Minibinder designs against a phage tail assembly chaperone

A phenylalanine at the end of a strongly acidic loop was the most distinctive residue of the site on this target, a tail assembly chaperone from an unclassified Caudoviricetes virus. All structures and outcomes here came from computer prediction, and none was tested experimentally.

Target sequence: MASTKNEVPDFDALEGHEIFKPVDTLRPSQRLRLTAKVLPMVDDSDEFTDENMAVLADMTEFLEDNGYIADLDAWTRFFSTHGIEGAITLATAYAGEATGAKQ

Starting binder: MLSERLRRLLRDAIHRAAMILIRFALRRGRSPGVSLLYRYVKRYEGGFLRYIEEGVSDPARRERRRRALRRFLERFA

In silico complex, binder last:
């Protein structure tokens, strides 16, 4: 089924998607906890600031520490290859998929 | 599972995160990760435009976001 309205990322179309556990293997509690990490990112400020980057970093660390990464070595190589922009893009897209934001 | 309001908030949060990265990329210039960010943003450009028009309340902030998105897509194409 094609992506609805082209408004929200299709995680499976991104390079590196296999680094993360498939969303359908996550427990409901894991999906809810990730939702709680995403919600602080909703304020009206889209500015690049230390506070906004800290929120993104916290979400990423949460993914690393709580069983969302299927292949930690691949994650490390991905971060080395694509840097902060690439790694956080992928993590953000995963969070969108896992929380049901695109539906 | 999710209410419609919560779903909209999550969509806005996802787009906001990417807008932060867009602004970071515009400041820093080309890097290995910018290509991935570009493909992501370009593929979902319609969603970013909708986020800007419907999820950003302040007219001045909307205009700055439109400009940032346009500059990003032009510069890193």
């Amino acid at each position: 089924m094609a992506s609805t309205k082209n408004e929200v990322p299709d995680f499976d179309a991104l390079e590196g998607h296999e680094i993360f556990k498939p969303v359908d293997t996550l427990r409901p509690s894991q999906r809810l906890r990730l939702t709680a990490k995403v919600l602080p990112m909703v304020d009206d400020s889209d500015e690049f600031t230390d506070e906004n980057m800290a929120v993104l970093a916290d979400m990423t660390e949460f993914l690393e520490d709580n069983g969302y990464i299927a292949d930690l070595d691949a994650w490390t190589r991905f971060f080395s290859t694509h840097g902060i922009e690439g790694a956080i893009t992928l993590a953000t897209a995963y969070a969108g998929e896992a929380t049901g934001a695109k539906q | 599972m999710l209410s419609e309001r919560l779903r909209r908030l999550l969509r806005d949060a996802i787009h906001r995160a990417a807008m932060i990265l867009i602004r970071f990329a515009l400041r820093r210039g080309r890097s290995p990760g910018v290509s991935l960010l570009y493909r992501y943003v370009k593929r979902y450009e319609g969603g970013f435009l909708r986020y800007i028009e419907e999820g950003v309340s302040d007219p001045a902030r909307r205009e700055r976001r439109r400009r940032a998105l346009r500059r990003f897509l032009e510069r890193f194409a």

The binder had three helices. The first ran across hydrophobic target residues to that phenylalanine, Phe48, the second lay against target Leu14, Phe78 and Thr89, and the third offered arginines to target Asp44 and Asp46. Each trial made replacements in the baseline, the best binder so far, and was compared with it.

In trial 1, Ser31→Arg + Leu37→His + Arg61→Asn was predicted to diminish binding sharply. The binder's loop serine had hydrogen-bonded to target Glu85, its leucine had rested on target Thr89, and its arginine had formed a salt bridge with target Asp44. The variant could not be placed reliably, so the cause remained open.

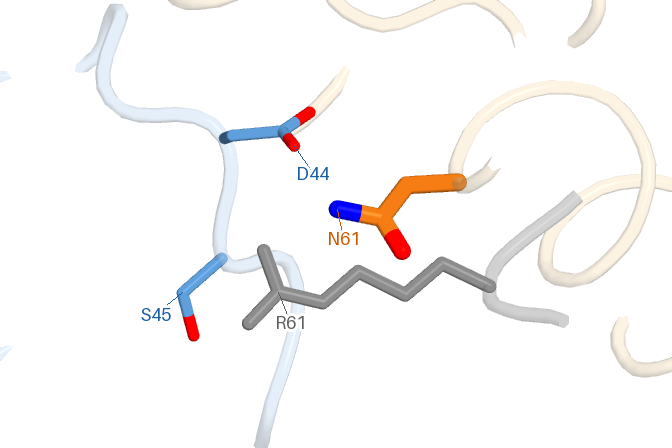
Arg61→Asn, overlaid on the baseline pose near target Asp44 and Ser45, with the old side chain gray, the new one orange and target residues blue. The close-ups each come from a single predicted structure, whose polar contacts are dashed; the discussion ignores those that don't recur across predictions.

Trial 2, Leu21→Met + Leu36→Glu + Tyr44→Phe, was far less likely to bind, by the model. Its position on the target was also uncertain. Binder Leu21 had touched target Leu56 and Ile88, and binder Tyr44 had hydrogen-bonded to the target's Asp10 backbone. Binder Leu36 had sat against target Phe78, Gly86 and Thr89, a largely nonpolar patch where a charge was plausibly costly.

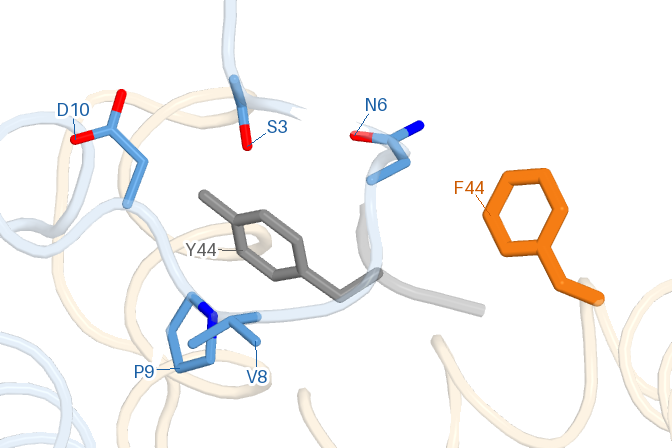
Tyr44→Phe, overlaid on the baseline pose near target Val8, Pro9 and Asp10.

With His15→Tyr + Arg16→Pro in trial 3, computed binding went down. No dependable pose emerged. In helix 1, the histidine had lacked a lasting partner, while the arginine had hydrogen-bonded to the backbone of target Met41, Asp43 and Ser45. Proline may also have distorted the helix.

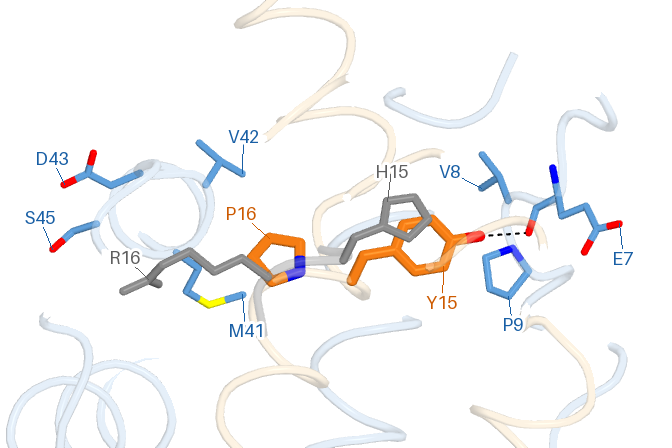
His15→Tyr + Arg16→Pro beside target Glu7, Val8, Met41 and Asp43.

Trial 4, Asp12→Phe + Val34→Ala + Leu36→Tyr, was predicted to boost binding greatly. In helix 2, the tyrosine kept the leucine's contacts with target Phe78, Gly86 and Thr89, reached His82 and Glu15, and hydrogen-bonded to the Glu15 backbone. Binder positions 12 and 34 made little contact before or after. A ring with a polar tip seemed to suit this patch, though the tyrosine was not tested alone. This variant became the baseline.

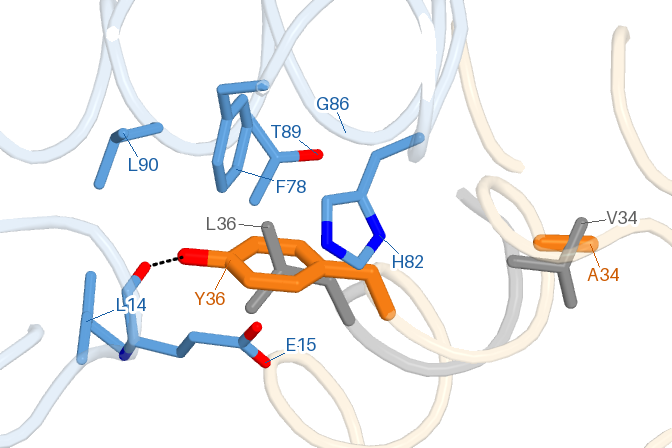
Leu36→Tyr + Val34→Ala with target Glu15, Phe78, His82 and Thr89.

Phe24→Tyr + Arg50→Ser, in trial 5, left computed binding about level. The new ring in helix 1 met target Phe48 and Glu85 as before. The serine gave up a salt bridge to target Glu7, suggesting that this pairing mattered little. The baseline stayed.

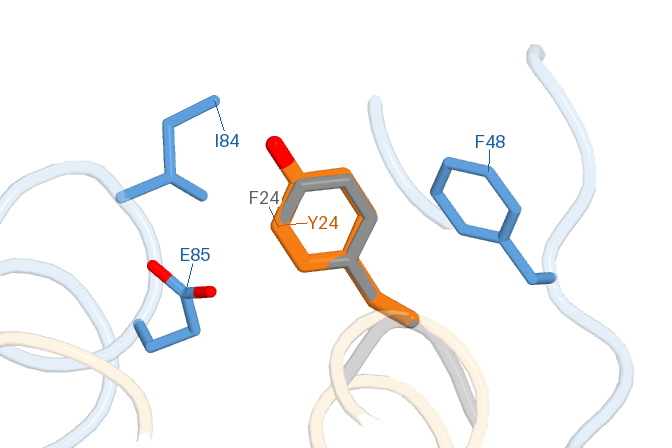
Phe24→Tyr beside target Phe48, Ile84 and Glu85.

In trial 6, Ala13→Leu + Phe24→Met made the design less likely to bind, by the model. The methionine added contacts with target Met53 and Ile84 but offered Phe48 no aromatic partner. The leucine traded target Val42 for Val38, while nearby binder Leu10 lost target Thr35 and Val38, possibly through crowding.

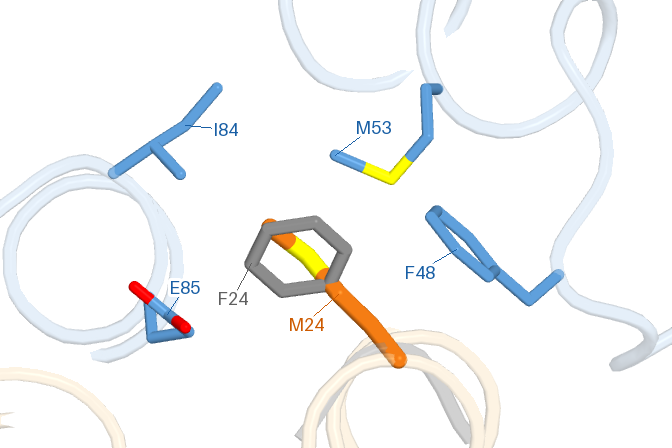
Phe24→Met among target Phe48, Met53, Ile84 and Glu85.

Computed binding went down in trial 7, with Arg7→Leu + Arg27→Glu. Early in helix 1, the leucine touched target Gly100 but could not reproduce the arginine's hydrogen bond to the target's Gln103 backbone. The glutamate still met target Phe48, although its charge was probably unwelcome beside the acidic loop.

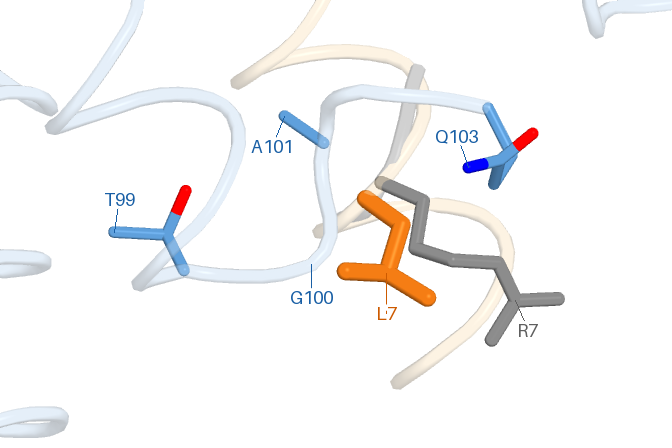
Arg7→Leu near target Gly100, Ala101 and Gln103.

Trial 8, Arg16→Ala + Tyr44→Val, had little effect on predicted binding and was not kept. The alanine shed a salt bridge to target Asp43 and hydrogen bonds to Met41, Ser45 and Asn52. The valine lost the bond to target Asp10 but stayed against Val8 and Pro9. These polar contacts were apparently dispensable, which pointed to proline or its companion tyrosine in trial 3.

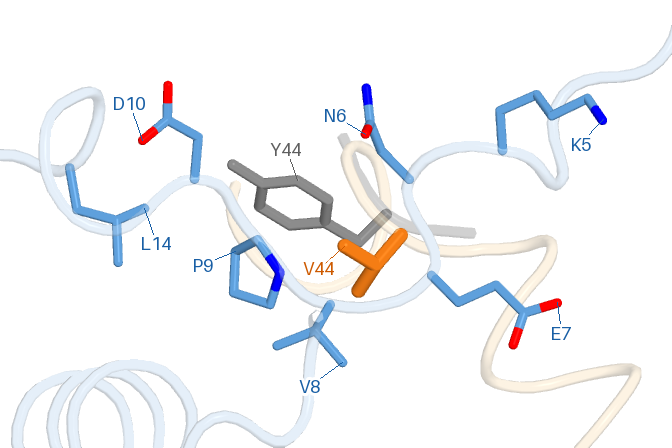
Tyr44→Val beside target Glu7, Val8, Pro9 and Asp10.

Ala25→Arg + Arg65→Asn, in trial 9, was predicted to diminish binding. The new arginine paired with target Glu85, but binder Arg28 lost its own salt bridge there, so little may have been gained. In helix 3, the asparagine hydrogen-bonded to target Asp46, giving up a salt bridge to it and a bond to the Asp44 backbone.

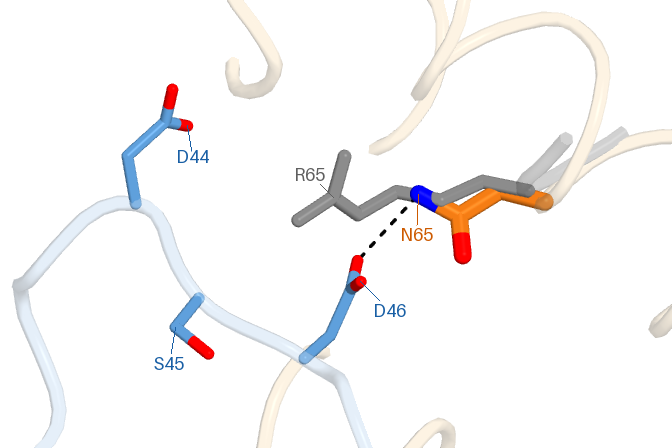
Arg65→Asn near target Asp44, Ser45 and Asp46.

In trial 10, Phe24→Tyr + Arg50→Tyr was about as likely to bind as the baseline, by the model. Binder Tyr24 added a contact with target Ile84. Binder Tyr50 exchanged the Glu7 salt bridge for packing against target Thr4, Lys5 and Asn6. Neither replacement was carried forward from this trial.

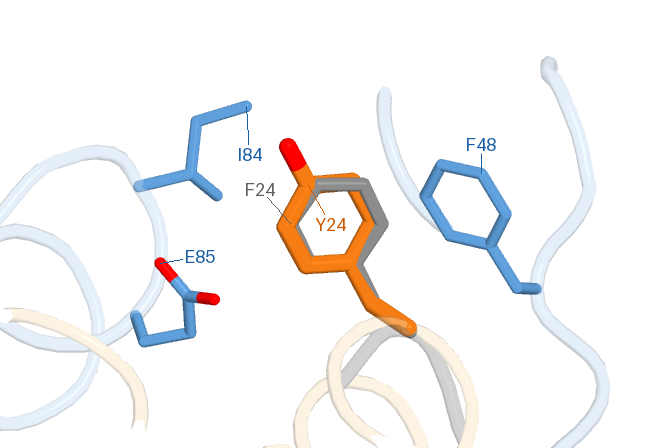
Phe24→Tyr next to target Phe48, Ile84 and Glu85.

Trial 11 combined Ala17→Tyr + Met19→Tyr + Phe24→Met, and computed binding went down. Binder Tyr17 reached beyond target Leu56 and Thr92 to Met41, Val55 and Met59, but such bulk may have kept helix 1 from settling. Binder position 19 lost target Asp46, and the methionine at 24 touched target Met53 while losing Phe48.

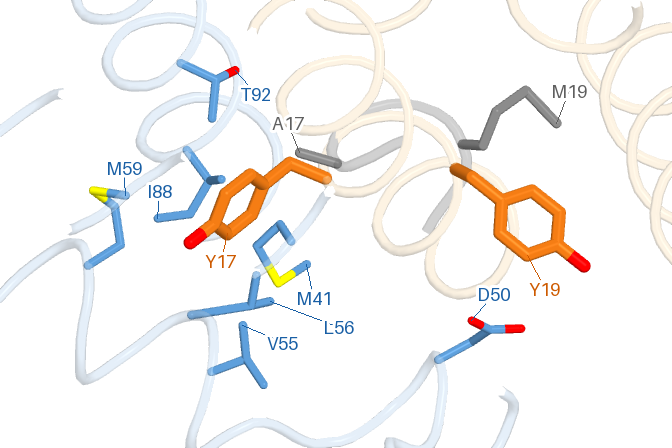
Ala17→Tyr + Met19→Tyr with target Met41, Val55, Leu56, Met59 and Thr92.

Arg11→Ala + Phe24→Tyr was predicted to boost binding in trial 12. The tyrosine again lay against target Phe48, Ile84 and Glu85. The alanine lost a hydrogen bond to the target's Ala101 backbone, while binder Phe12, Ile14 and His15 gained contacts with target Val42, Thr92 and Val8, respectively. Removing a long side chain may have let helix 1 sit better, although neither replacement was isolated. Both entered the baseline.

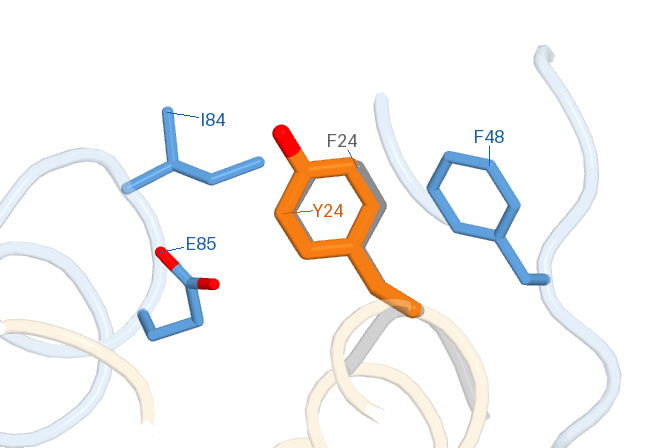
Phe24→Tyr alongside target Phe48, Ile84 and Glu85.

Trial 13, Ala17→Ile + Tyr36→Leu + Arg43→Met, sent computed binding steeply down. The leucine stayed on target Phe78, Gly86 and Thr89 but lost Glu15 and its backbone hydrogen bond, consistent with trial 4. The isoleucine added target Met41 and Met59, perhaps crowding helix 1 again, and the methionine picked up target Pro9 and Leu14.

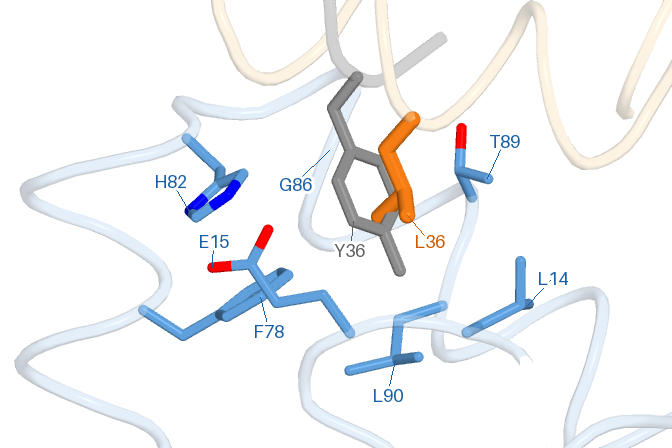
Tyr36→Leu among target Leu14, Glu15, Phe78 and Thr89.

With Leu6→Gln + Tyr40→Trp, trial 14 was less likely to bind, by the model. The polar glutamine abandoned a hydrophobic contact between helix 1 and target Leu39, a plausible cost. In helix 2, the tryptophan kept target Pro9, Leu14 and Thr89 and added Ala93, so its own contacts showed no obvious defect.

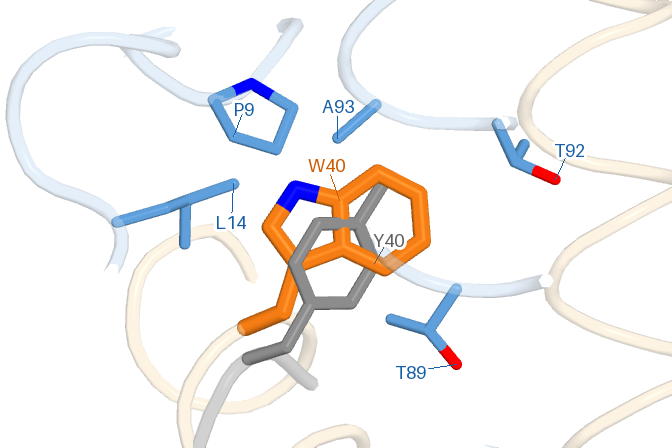
Tyr40→Trp beside target Pro9, Leu14, Thr89 and Ala93.

In trial 15, Tyr36→Phe + Arg43→Glu + Tyr44→Phe was predicted to diminish binding. Both rings still packed against the target, but without hydroxyls they lost the backbone bonds to its Glu15 and Asp10. The glutamate found no partner where the arginine had grazed target Ala13. Since trial 8 had tolerated losing the Asp10 bond, the Glu15 bond or the charge reversal seemed the likelier cause.

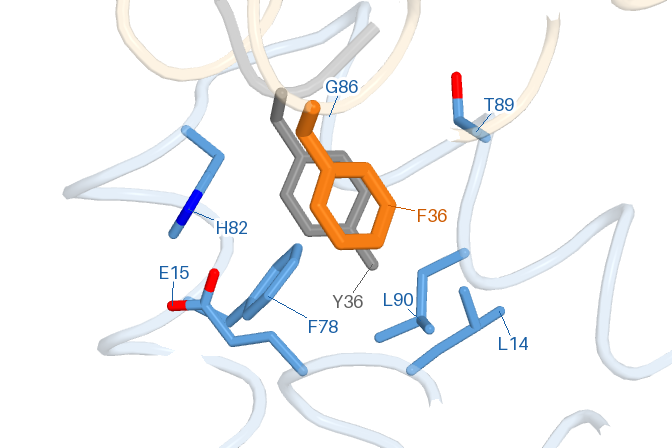
Tyr36→Phe with target Glu15, Phe78, His82 and Leu90.

Computed binding went down with Gly47→Asn + Arg64→Glu in trial 16. The asparagine in helix 2, like the glycine, only brushed target Asn6 and Glu7. The glutamate in helix 3 put a negative charge near target Glu47, where repulsion probably contributed.

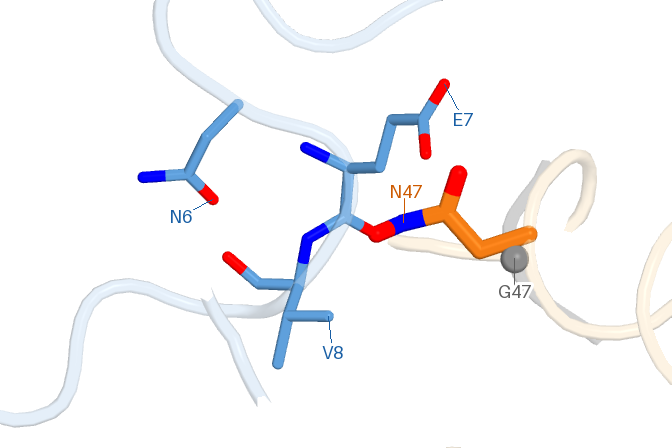
Gly47→Asn near target Asn6, Glu7 and Val8.

Trial 17, Arg23→Glu + Tyr24→Arg, was less likely to bind, by the model. The glutamate touched target Phe48 but forfeited salt bridges to Asp46 and Glu47. The new arginine paired with target Glu85 and met Met53 while losing Phe48 and Ile84, an exchange that apparently did not compensate.

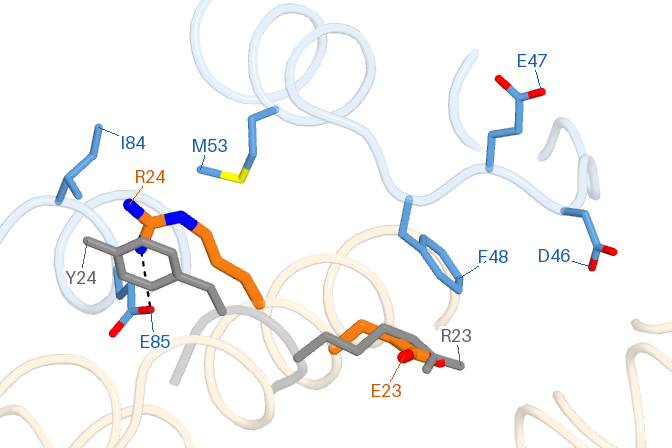
Arg23→Glu + Tyr24→Arg with target Asp46, Glu47, Phe48 and Glu85.

The best design overall came from trial 12 and carried Arg11→Ala + Asp12→Phe + Phe24→Tyr + Val34→Ala + Leu36→Tyr. It had a confidently modelled interface and was far more likely to bind than the starting design, by the model.

Final binder: MLSERLRRLLAFAIHRAAMILIRYALRRGRSPGASYLYRYVKRYEGGFLRYIEEGVSDPARRERRRRALRRFLERFA

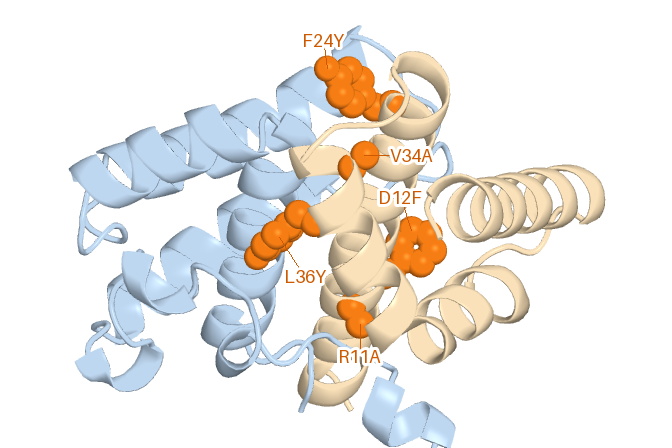
The whole final complex, with the target pale blue, the binder pale orange and side chains that differ from the start as orange spheres.

The predictions favored tyrosine at binder position 36, covering target Phe78 and Thr89 and bonding to the Glu15 backbone, and an aromatic ring at 24 against target Phe48. Helix 1 carried the hydrophobic interface through Leu6, Leu10, Ile14, Ile20 and Leu21, and did best with small residues at 11, 13 and 17. Binder arginines at 23, 61 and 65 suited the target's acidic loop, whereas those at 16 and 50 appeared replaceable. Because replacements always came in groups, these preferences remained inferences. The predictions argued against negative charge facing that loop or target Phe78, proline within helix 1, and extra bulk against target Leu56 and Thr92, even when it added contacts.